# Designing a minibinder for a Herbidospora crystallin domain

The target is a beta/gamma crystallin 'Greek key' domain-containing protein from Herbidospora.

Target sequence: MRRLIRTTLASAMGAVVLGSAAGPARAEPIGIPYLVMFHDEFFRGQKIVVTEATSHLDGDSDEASSVVNNDGVAWVLYDDESYDDRRYCIRPGESVLDLGDARWKFNDKITSALPLKSANCGTFPPFHGNG

Starting binder: QKKFKKNLSVEELADLLDEAINSGKLETDKFIGFSEDLFFRVGLYRLAYEYGIDPEYVEDVVNDVVELLKKRRQ

Co-folded model of the target and the binder:
């Protein structure tokens, strides 16, 4: 229970993360979408941060093998650029340890990413099903 | 093909994760900005990789390990 809650100035840039909590080996959220992907499975390797709709991941395209949704909305991850071809949706707080798992066979496929306006995947197929 | 070591208890996993975080072993700087809950979940899977623990077993126990760690830090 040693978590310090920062109460520092929060104005200005709308990023209220200027104050630090004790034990923050991690920065506070900055209030924008924060989808994170990694080049290797088990959340290893080069980190890819996606904060907004991205029609092409450029140098990071076709590299991701694991993913974490640290955002408050669902994200749809697409095989092709400009939100095309095969796709899977990842809900807030969900993670996919190995995109290459037989369930999805989606490692090294992700080329574009689109945030939804809701925490629900709607008609997009979720990685982890509805169960 | 990965050969997994024997499964550790929830308490043993929590202890190992706590130690790994404190020692910097898990590259925790890559998880900056995660909620505490998500940070522990991701950290546990990273720990499983490093220690050769079956990720399917981790999936069965991850909620318990994370809740234990959150309770310890209240």
């Amino acid at each position: 229970m040693r978590r310090l809650i920062r109460t520092t100035l929060a104005s200005a840039m709308g990023a209220v993360v200027l104050g630090s909590a004790a034990g923050p080996a991690r920065a506070e959220p900055i209030g924008i979408p924060y989808l994170v992907m990694f080049h290797d499975e088990f959340f290893r390797g080069q980190k890819i941060v996606v904060t907004e709709a991205t029609s092409h991941l450029d140098g990071d395209s076709d590299e991701a093998s694991s993913v974490v949704n640290n955002d408050g909305v669902a994200w749809v991850l697409y095989d092709d650029e400009s939100y095309d071809d095969r796709r899977y949706c990842i809900r807030p707080g969900e993670s996919v340890l190995d995109l290459g798992d037989a369930r999805w066979k989606f490692n090294d496929k992700i080329t574009s990413a689109l945030p939804l306006k809701s925490a629900n995947c709607g008609t997009f197929p979720p990685f982890h099903g509805n169960g | 093909q990965k050969k997994f070591k024997k499964n550790l208890s929830v308490e043993e996993l929590a202890d190992l994760l706590d130690e790994a975080i404190n020692s910097g072993k898990l590259e925790t700087d890559k998880f900056i900005g995660f909620s505490e809950d998500l940070f522990f979940r991701v950290g546990l899977y990273r720990l499983a990789y490093e220690y050769g623990i079956d990720p399917e077993y981790v999936e069965d126990v991850v909620n318990d390990v994370v809740e234990l760690l959150k309770k310890r830090r209240q």

All structures here are computed, and every verdict on binding is a prediction from a modelled interface, not a measurement.

## The binder's loop and helix 2

Problem. With the starting binder as the baseline, how does K30E/I32Y/V42I fare?

Solution. It is a better predicted binder and becomes the baseline. In the loop, Glu30 loses lysine's hydrogen bond to the backbone of target Gly45 but packs against target Lys47, whose charge may suit it. Tyr32 keeps the backbone bond to target Tyr34. On helix 2, Ile42 offers a larger hydrophobic side chain to target Phe43 and Val68. The pose shifts, and binder Arg46 trades packing on target Arg44 for a hydrogen bond to the Phe43 backbone. No single replacement can be credited.

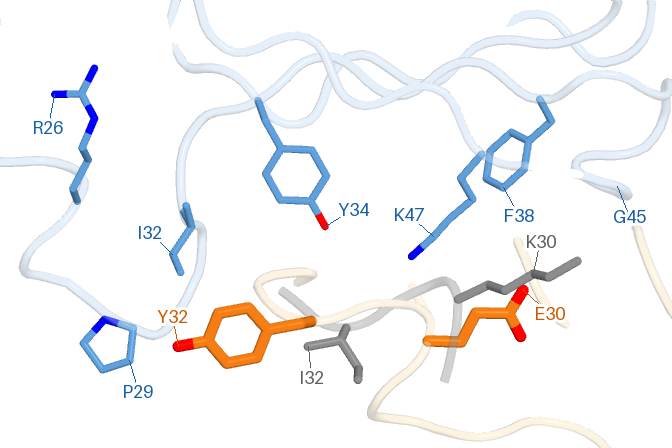
I32Y and K30E near target Tyr34, Gly45 and Lys47, with old side chains gray, new ones orange and target residues blue. Throughout, dashed lines are the polar contacts of just the one model drawn; the text counts only contacts that most of the models share.

Problem. What does F34L/I42T/R46H do?

Solution. The modelled interface deteriorates sharply. Binder Phe34 lay against target Tyr34, Val36, Val68 and Asn70, whereas leucine reaches only Asn70. The more polar Thr42 loses target Val68, and His46 keeps the bond to target Phe43 without packing on it. The combined loss of packing is a likely cause.

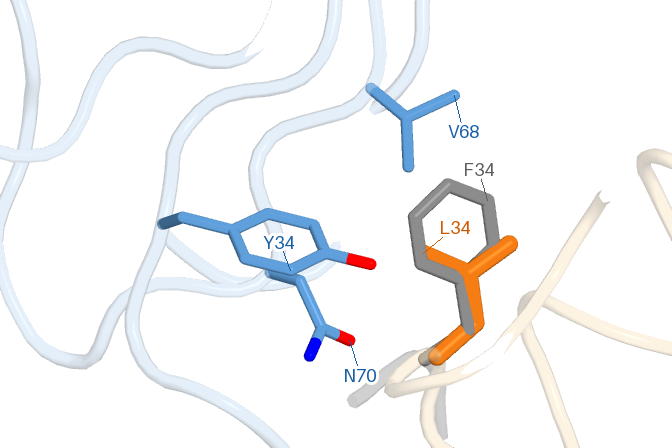
F34L beside target Tyr34, Val68 and Asn70, with the old binder laid onto the new pose.

Problem. How does L38R/R41W, on helix 2, compare?

Solution. Predicted binding is essentially unchanged, so the baseline stays. Trp41 packs against target Phe43 and Ser95, where arginine only grazed Ser95. However, Arg38 retains target Val68 without Asn70, and binder Ile42 slips off Val68. Gains and losses may cancel.

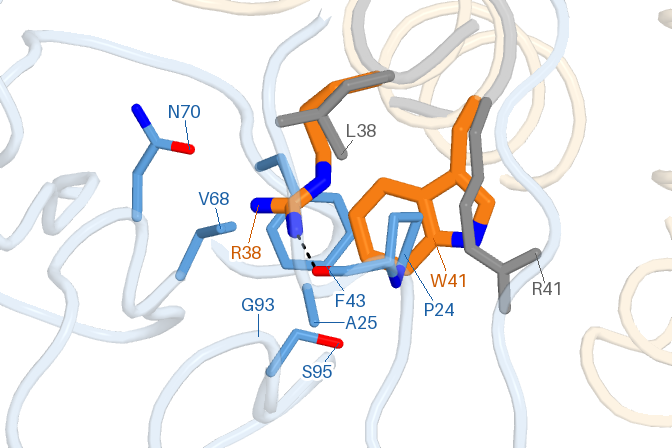
L38R/R41W near target Phe43, Val68, Asn70 and Ser95, with the old binder laid onto the new pose.

Problem. What is the effect of F34T/I42S/Y49M?

Solution. The predicted effect is strongly negative, and the mutant cannot be placed reliably. Small polar residues replace two hydrophobic contacts, and helix 2 loses the Tyr49 ring that rested on target Phe42 and Arg44. Too little surface may remain to seat the binder.

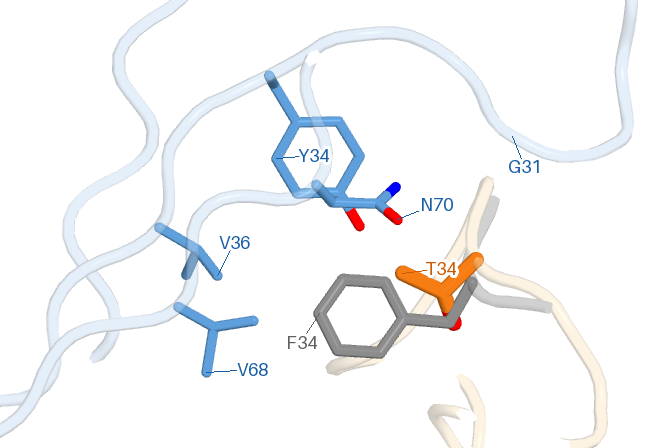
F34T near target Tyr34, Val36 and Val68, with the mutant laid onto the baseline pose.

Problem. How does the calculation judge E19K/S35T/R41M?

Solution. The mutant is favored and becomes the baseline. Met41 packs against target Phe43 and Val68, a hydrophobic patch that plausibly suits its flexible, uncharged side chain. Thr35 just brushes target Gly31, and position 19, on helix 1, makes no lasting contact before or after. Binder Arg46 regains target Arg44, although the loop loses contacts with target Phe38, Val68 and Asn70. Met41 is an appealing explanation, but it is not tested alone.

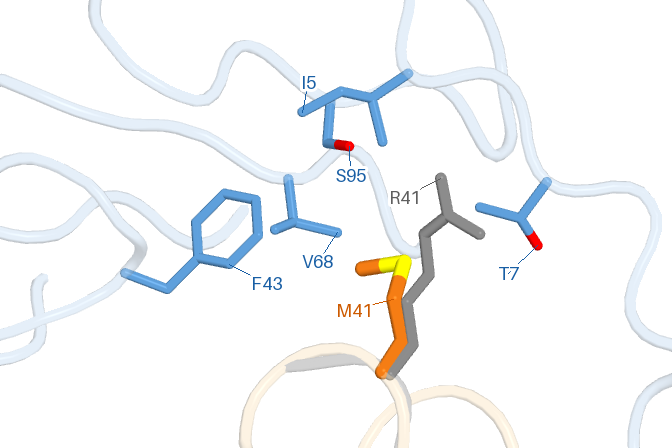
R41M beside target Phe43, Val68 and Ser95, with the old binder laid onto the new pose.

## Around target Phe42, Phe43 and Arg44

Problem. What follows from R46Y/V66M?

Solution. This is a much poorer predicted binder. Arg46 bonded to the backbone of target Phe43 and packed on Phe43 and Arg44, while tyrosine merely skims Arg44. Binder Tyr49 also loses target Phe42, and binder Pro55 loses target Leu97. Position 66, on helix 3, has no stable contact either way, so losing arginine's long hydrogen-bond donor is the likelier cause.

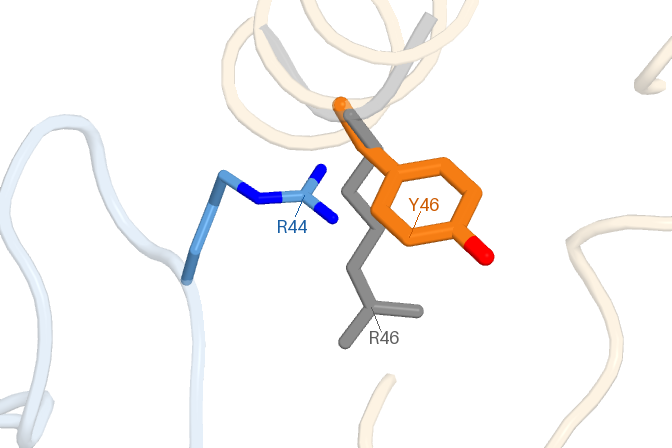
R46Y beside target Arg44, with the old binder laid onto the new pose.

Problem. How does E30R/M41R/Y49K fare?

Solution. It is strongly disfavored by the calculation, which finds no dependable binding mode. Positive charges now occupy binder sites that faced target Lys47 and Arg44, and methionine's packing on target Phe43 and Val68 is given up. Earlier baselines tolerated Lys30 and Arg41, which casts suspicion on Lys49 or the combination.

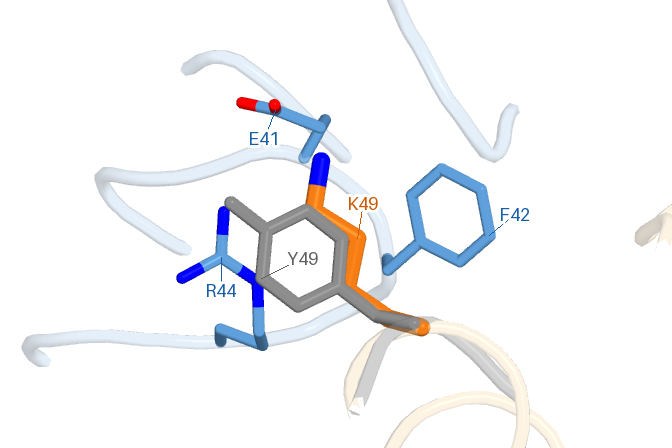
Y49K near target Glu41, Phe42 and Arg44, with the mutant laid onto the baseline pose.

Problem. What does F31S/Y45Q/Y49F do?

Solution. It is predicted to impair binding greatly. Ser31 loses phenylalanine's faint touch on target Lys47. Yet Gln45 still packs on target Phe43 and Leu97, and Phe49 on target Phe42 and Arg44, so the contacts do not explain so large a drop.

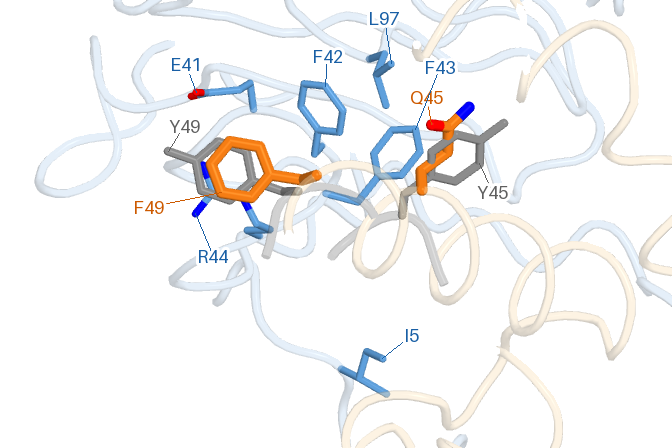
Y45Q and Y49F near target Phe42, Phe43, Arg44 and Leu97.

## The loop backbone and the middle of helix 2

Problem. What is the outcome of Y32V/G33T/Y49K?

Solution. The predicted effect is heavily negative, with no trustworthy pose. Binder Tyr32 had only light contact with target Tyr34, but Gly33 paired its backbone with target Gly31 and Ile32. Two beta-branched residues may restrict that loop geometry, while Lys49 again puts a positive charge near target Arg44.

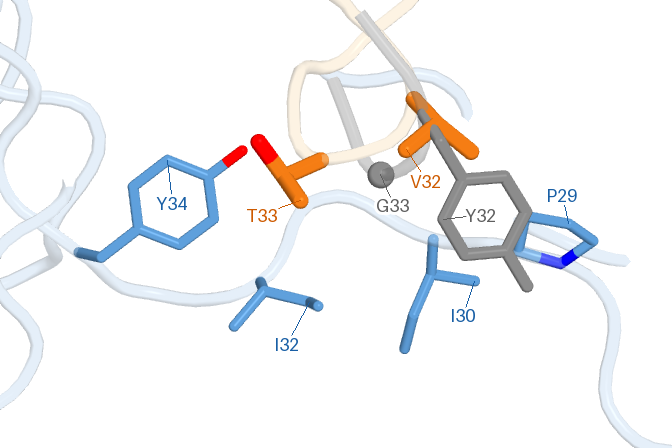
G33T and Y32V near target Pro29, Ile32 and Tyr34, with the mutant laid onto the baseline pose.

Problem. How does F34I/R46F compare?

Solution. Predicted binding is far poorer, and the placement is uncertain. Phenylalanine at 46 cannot supply arginine's side-chain hydrogen bond to target Phe43. Isoleucine may also fit differently where the Phe34 ring met target Tyr34 and Val36.

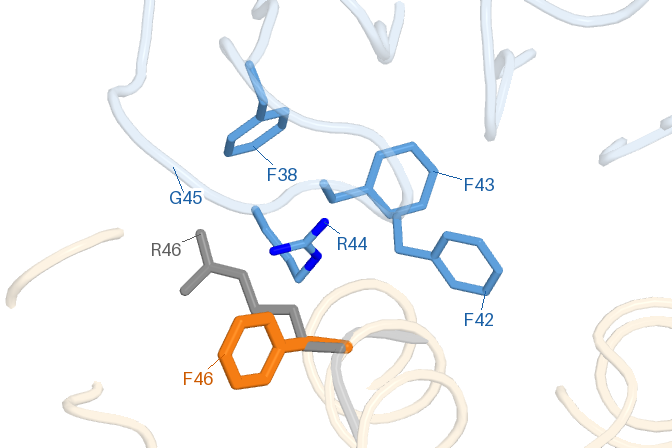
R46F near target Phe43 and Arg44, with the mutant laid onto the baseline pose.

Problem. What happens with G33Q/I42W/R46N?

Solution. The modelled interface deteriorates severely, leaving no credible arrangement. Tryptophan may be too bulky for the space Ile42 fills against target Phe38 and Phe43, and asparagine may be too short to bond as Arg46 does. The loop also loses its flexible glycine.

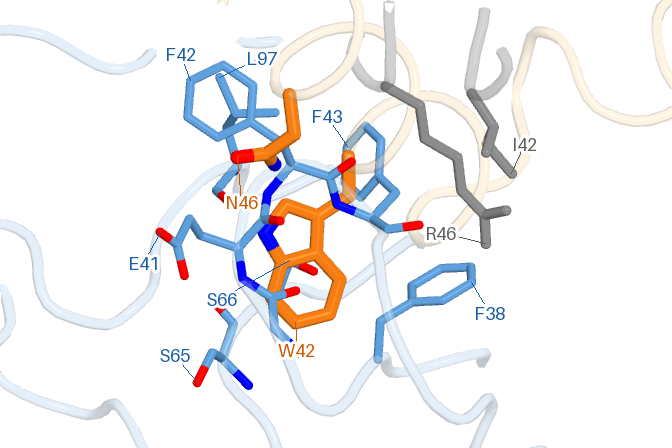
R46N and I42W near target Phe38, Phe42 and Phe43, with the mutant laid onto the baseline pose.

## Around target Asn70 and Tyr34

Problem. How does E12Q/L38N fare?

Solution. The modelled interface improves, and this mutant is the new baseline. Leu38 packed on target Val68 and Asn70. Asparagine keeps Val68 and hydrogen-bonds to Asn70, pairing amide with amide. The backbones of binder Gly33 and Thr35 also gain bonds to Asn70, although binder Arg46 and Pro55 lose some packing. Position 12, on helix 1, makes no lasting contact, so this polar network probably underlies the gain.

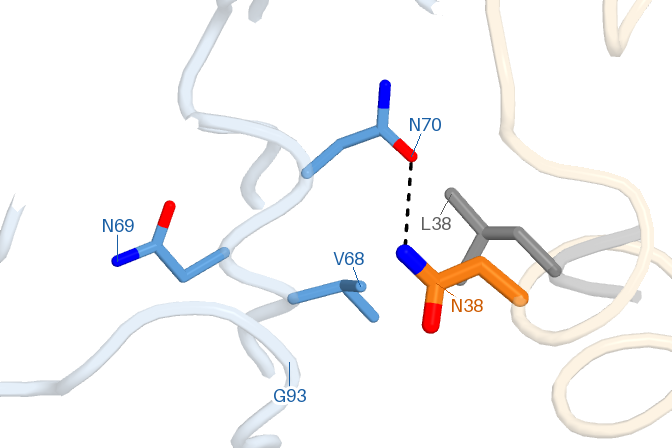
L38N beside target Val68, Asn69 and Asn70.

Problem. What is the effect of F34L/D37R?

Solution. It is predicted to improve binding and is carried forward. Leu34 gives up phenylalanine's contacts with target Val36 and Lys47, keeps Tyr34 and Asn70, and adds a backbone bond to Tyr34. Binder Phe31 settles onto target Phe38, and binder Tyr45 onto target Phe42. Position 37, on helix 2, has no stable partner before or after. F34L also appeared in a much poorer predicted binder, so its value may depend on its companions.

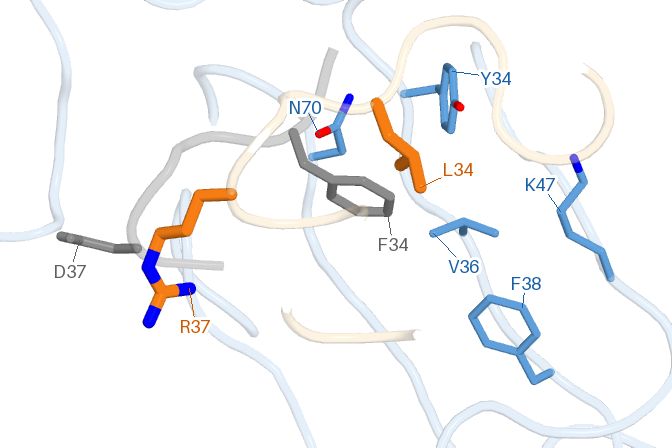
F34L and D37R near target Tyr34, Val36, Lys47 and Asn70.

Problem. How is L34H/T35Y/M41H judged?

Solution. The calculation strongly disfavors it. His34 leaves target Tyr34 for Pro33 and Asp71, while staying on Asn70. Tyr35 moves from target Pro29 and Asn70 to Pro92 and Gly93, and His41 only grazes target Phe43 and Ser95. Binder Glu30 gains a salt bridge with target Lys47, but it and Tyr32 lose their backbone bonds. The loop appears to be pulled out of register.

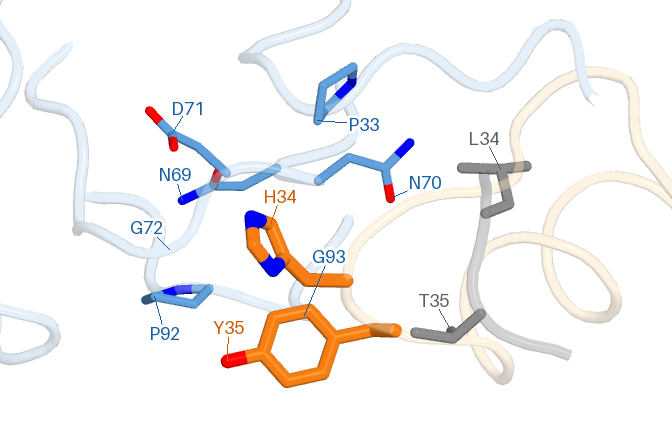
T35Y and L34H near target Pro33, Asn70 and Pro92, with the old binder laid onto the new pose.

## Around target Phe38, Phe43 and Ile32

Problem. What does Y32D/L34V/I42R do?

Solution. The predicted effect is very negative, and no pose is convincing. Arginine brings a charge to where Ile42 met target Phe38, Phe43 and Val68, probably a costly burial. Asp32 removes a ring that lay on target Ile32, and Val34 shortens a side chain that touched target Tyr34.

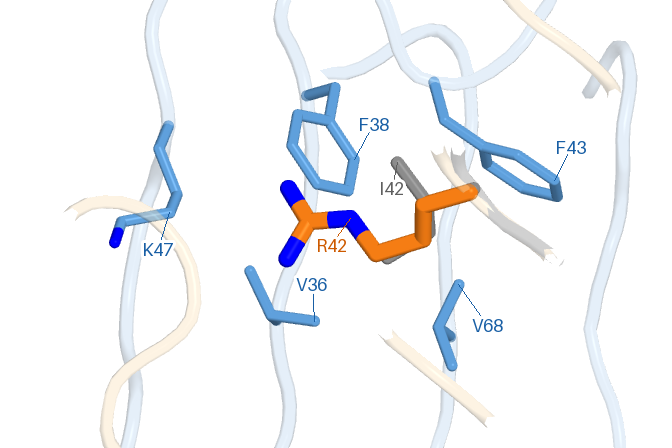
I42R near target Phe38, Phe43 and Val68, with the mutant laid onto the baseline pose.

Problem. How does F31I/Y45M/R46H compare?

Solution. It is a far poorer predicted binder. Ile31 keeps target Phe38 and adds Lys47, and His46 preserves both the bond and the packing with target Phe43. Met45, however, loses target Phe42. As the pose shifts, the loop loses packing on target Ile32 and Asn70 and its backbone bond to Lys47. The damage seems spread across the interface.

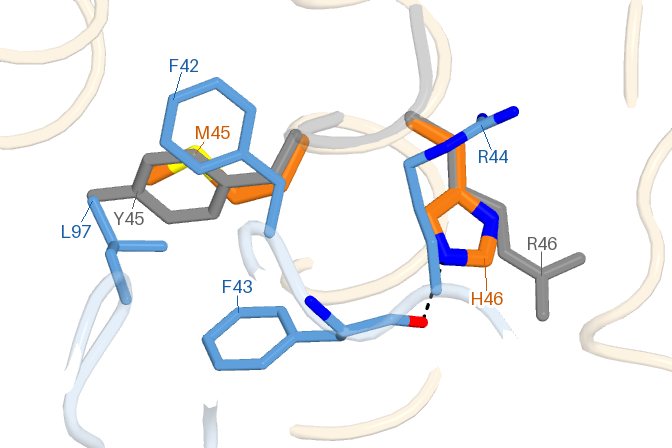
R46H and Y45M near target Phe42, Phe43 and Leu97, with the old binder laid onto the new pose.

Problem. What follows from F31N/N38S/R46W?

Solution. Binding is predicted to be badly impaired, and the model cannot settle the binder. Asn31 removes the ring that met target Phe38, Ser38 may not reach target Asn70, and the rigid Trp46 may not reproduce arginine's bond to target Phe43.

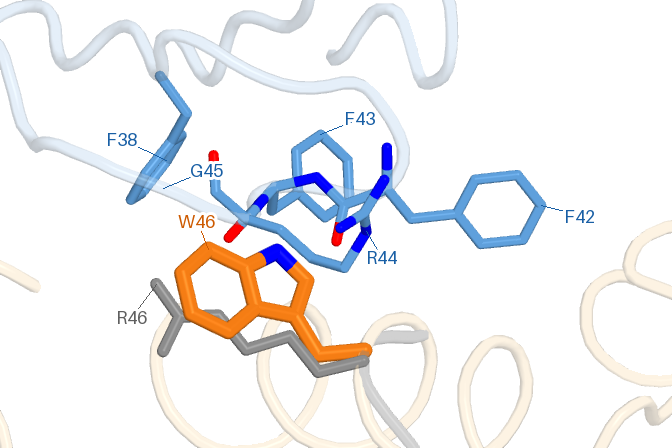
R46W near target Phe42, Phe43 and Arg44, with the mutant laid onto the baseline pose.

Problem. How does Y32F/M41E fare?

Solution. The mutant is disfavored, though not drastically. Phe32 retains tyrosine's contacts with target Ile32 and Tyr34. Glu41 hydrogen-bonds to target Ser95 but abandons methionine's packing, including that on Phe43 and Val68, and binder Tyr45 loses target Phe42. The new bond apparently does not repay the lost hydrophobic contact.

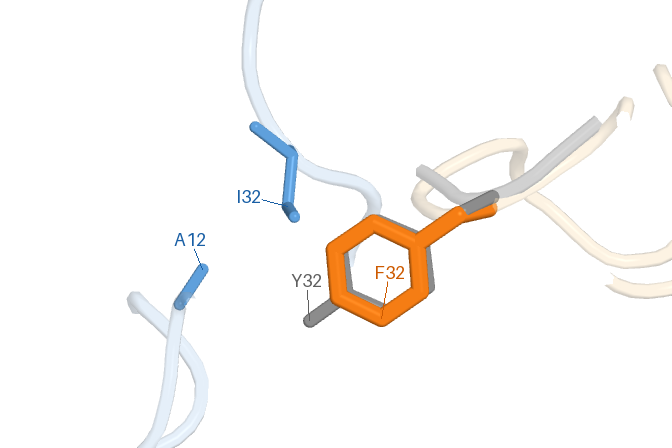
Y32F near target Ala12 and Ile32.

## What this target wants

The best design carries E12Q/E19K/K30E/I32Y/F34L/S35T/D37R/L38N/R41M/V42I. It is a far better predicted binder than the start, and its interface is modelled with confidence.

Final binder: QKKFKKNLSVEQLADLLDKAINSGKLETDEFYGLTERNFFMIGLYRLAYEYGIDPEYVEDVVNDVVELLKKRRQ

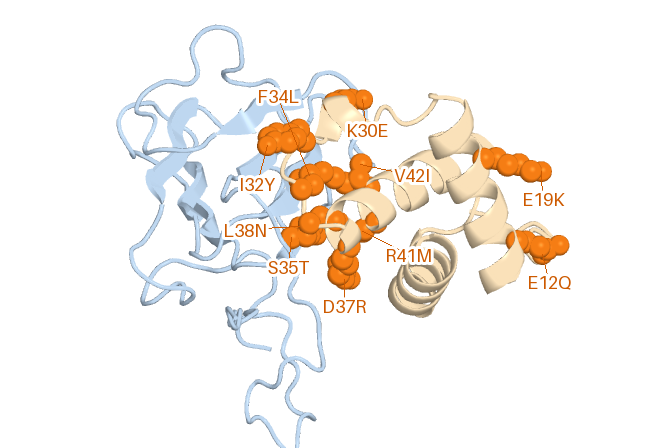
The final complex, with the target pale blue, the binder pale orange and side chains that differ from the start as orange spheres.

The predictions favor a binder loop, residues 30 to 35, whose backbone bonds to target Lys47, Ile32, Tyr34 and Asn70. They favor glycine at 33, aromatic rings at 31 and 32 for target Phe38 and Ile32, and leucine or phenylalanine at 34 for target Tyr34. Binder Thr35 and Asn38 complete the network around target Asn70.

On helix 2, they favor medium-sized hydrophobic residues, Met41 and Ile42, over target Phe43 and Val68. Binder Tyr45 and Tyr49, with Pro55 from helix 3, cover target Phe42, Arg44 and Leu97. Arginine is preferred at 46, bonding to the target Phe43 backbone, and every mutant that replaces it is a much poorer predicted binder.

The calculations argue against polar, charged or very bulky residues at 42, glutamate or histidine at 41, lysine at 49, and larger residues at 33 or 35. Because replacements always come in groups, these preferences remain inferences.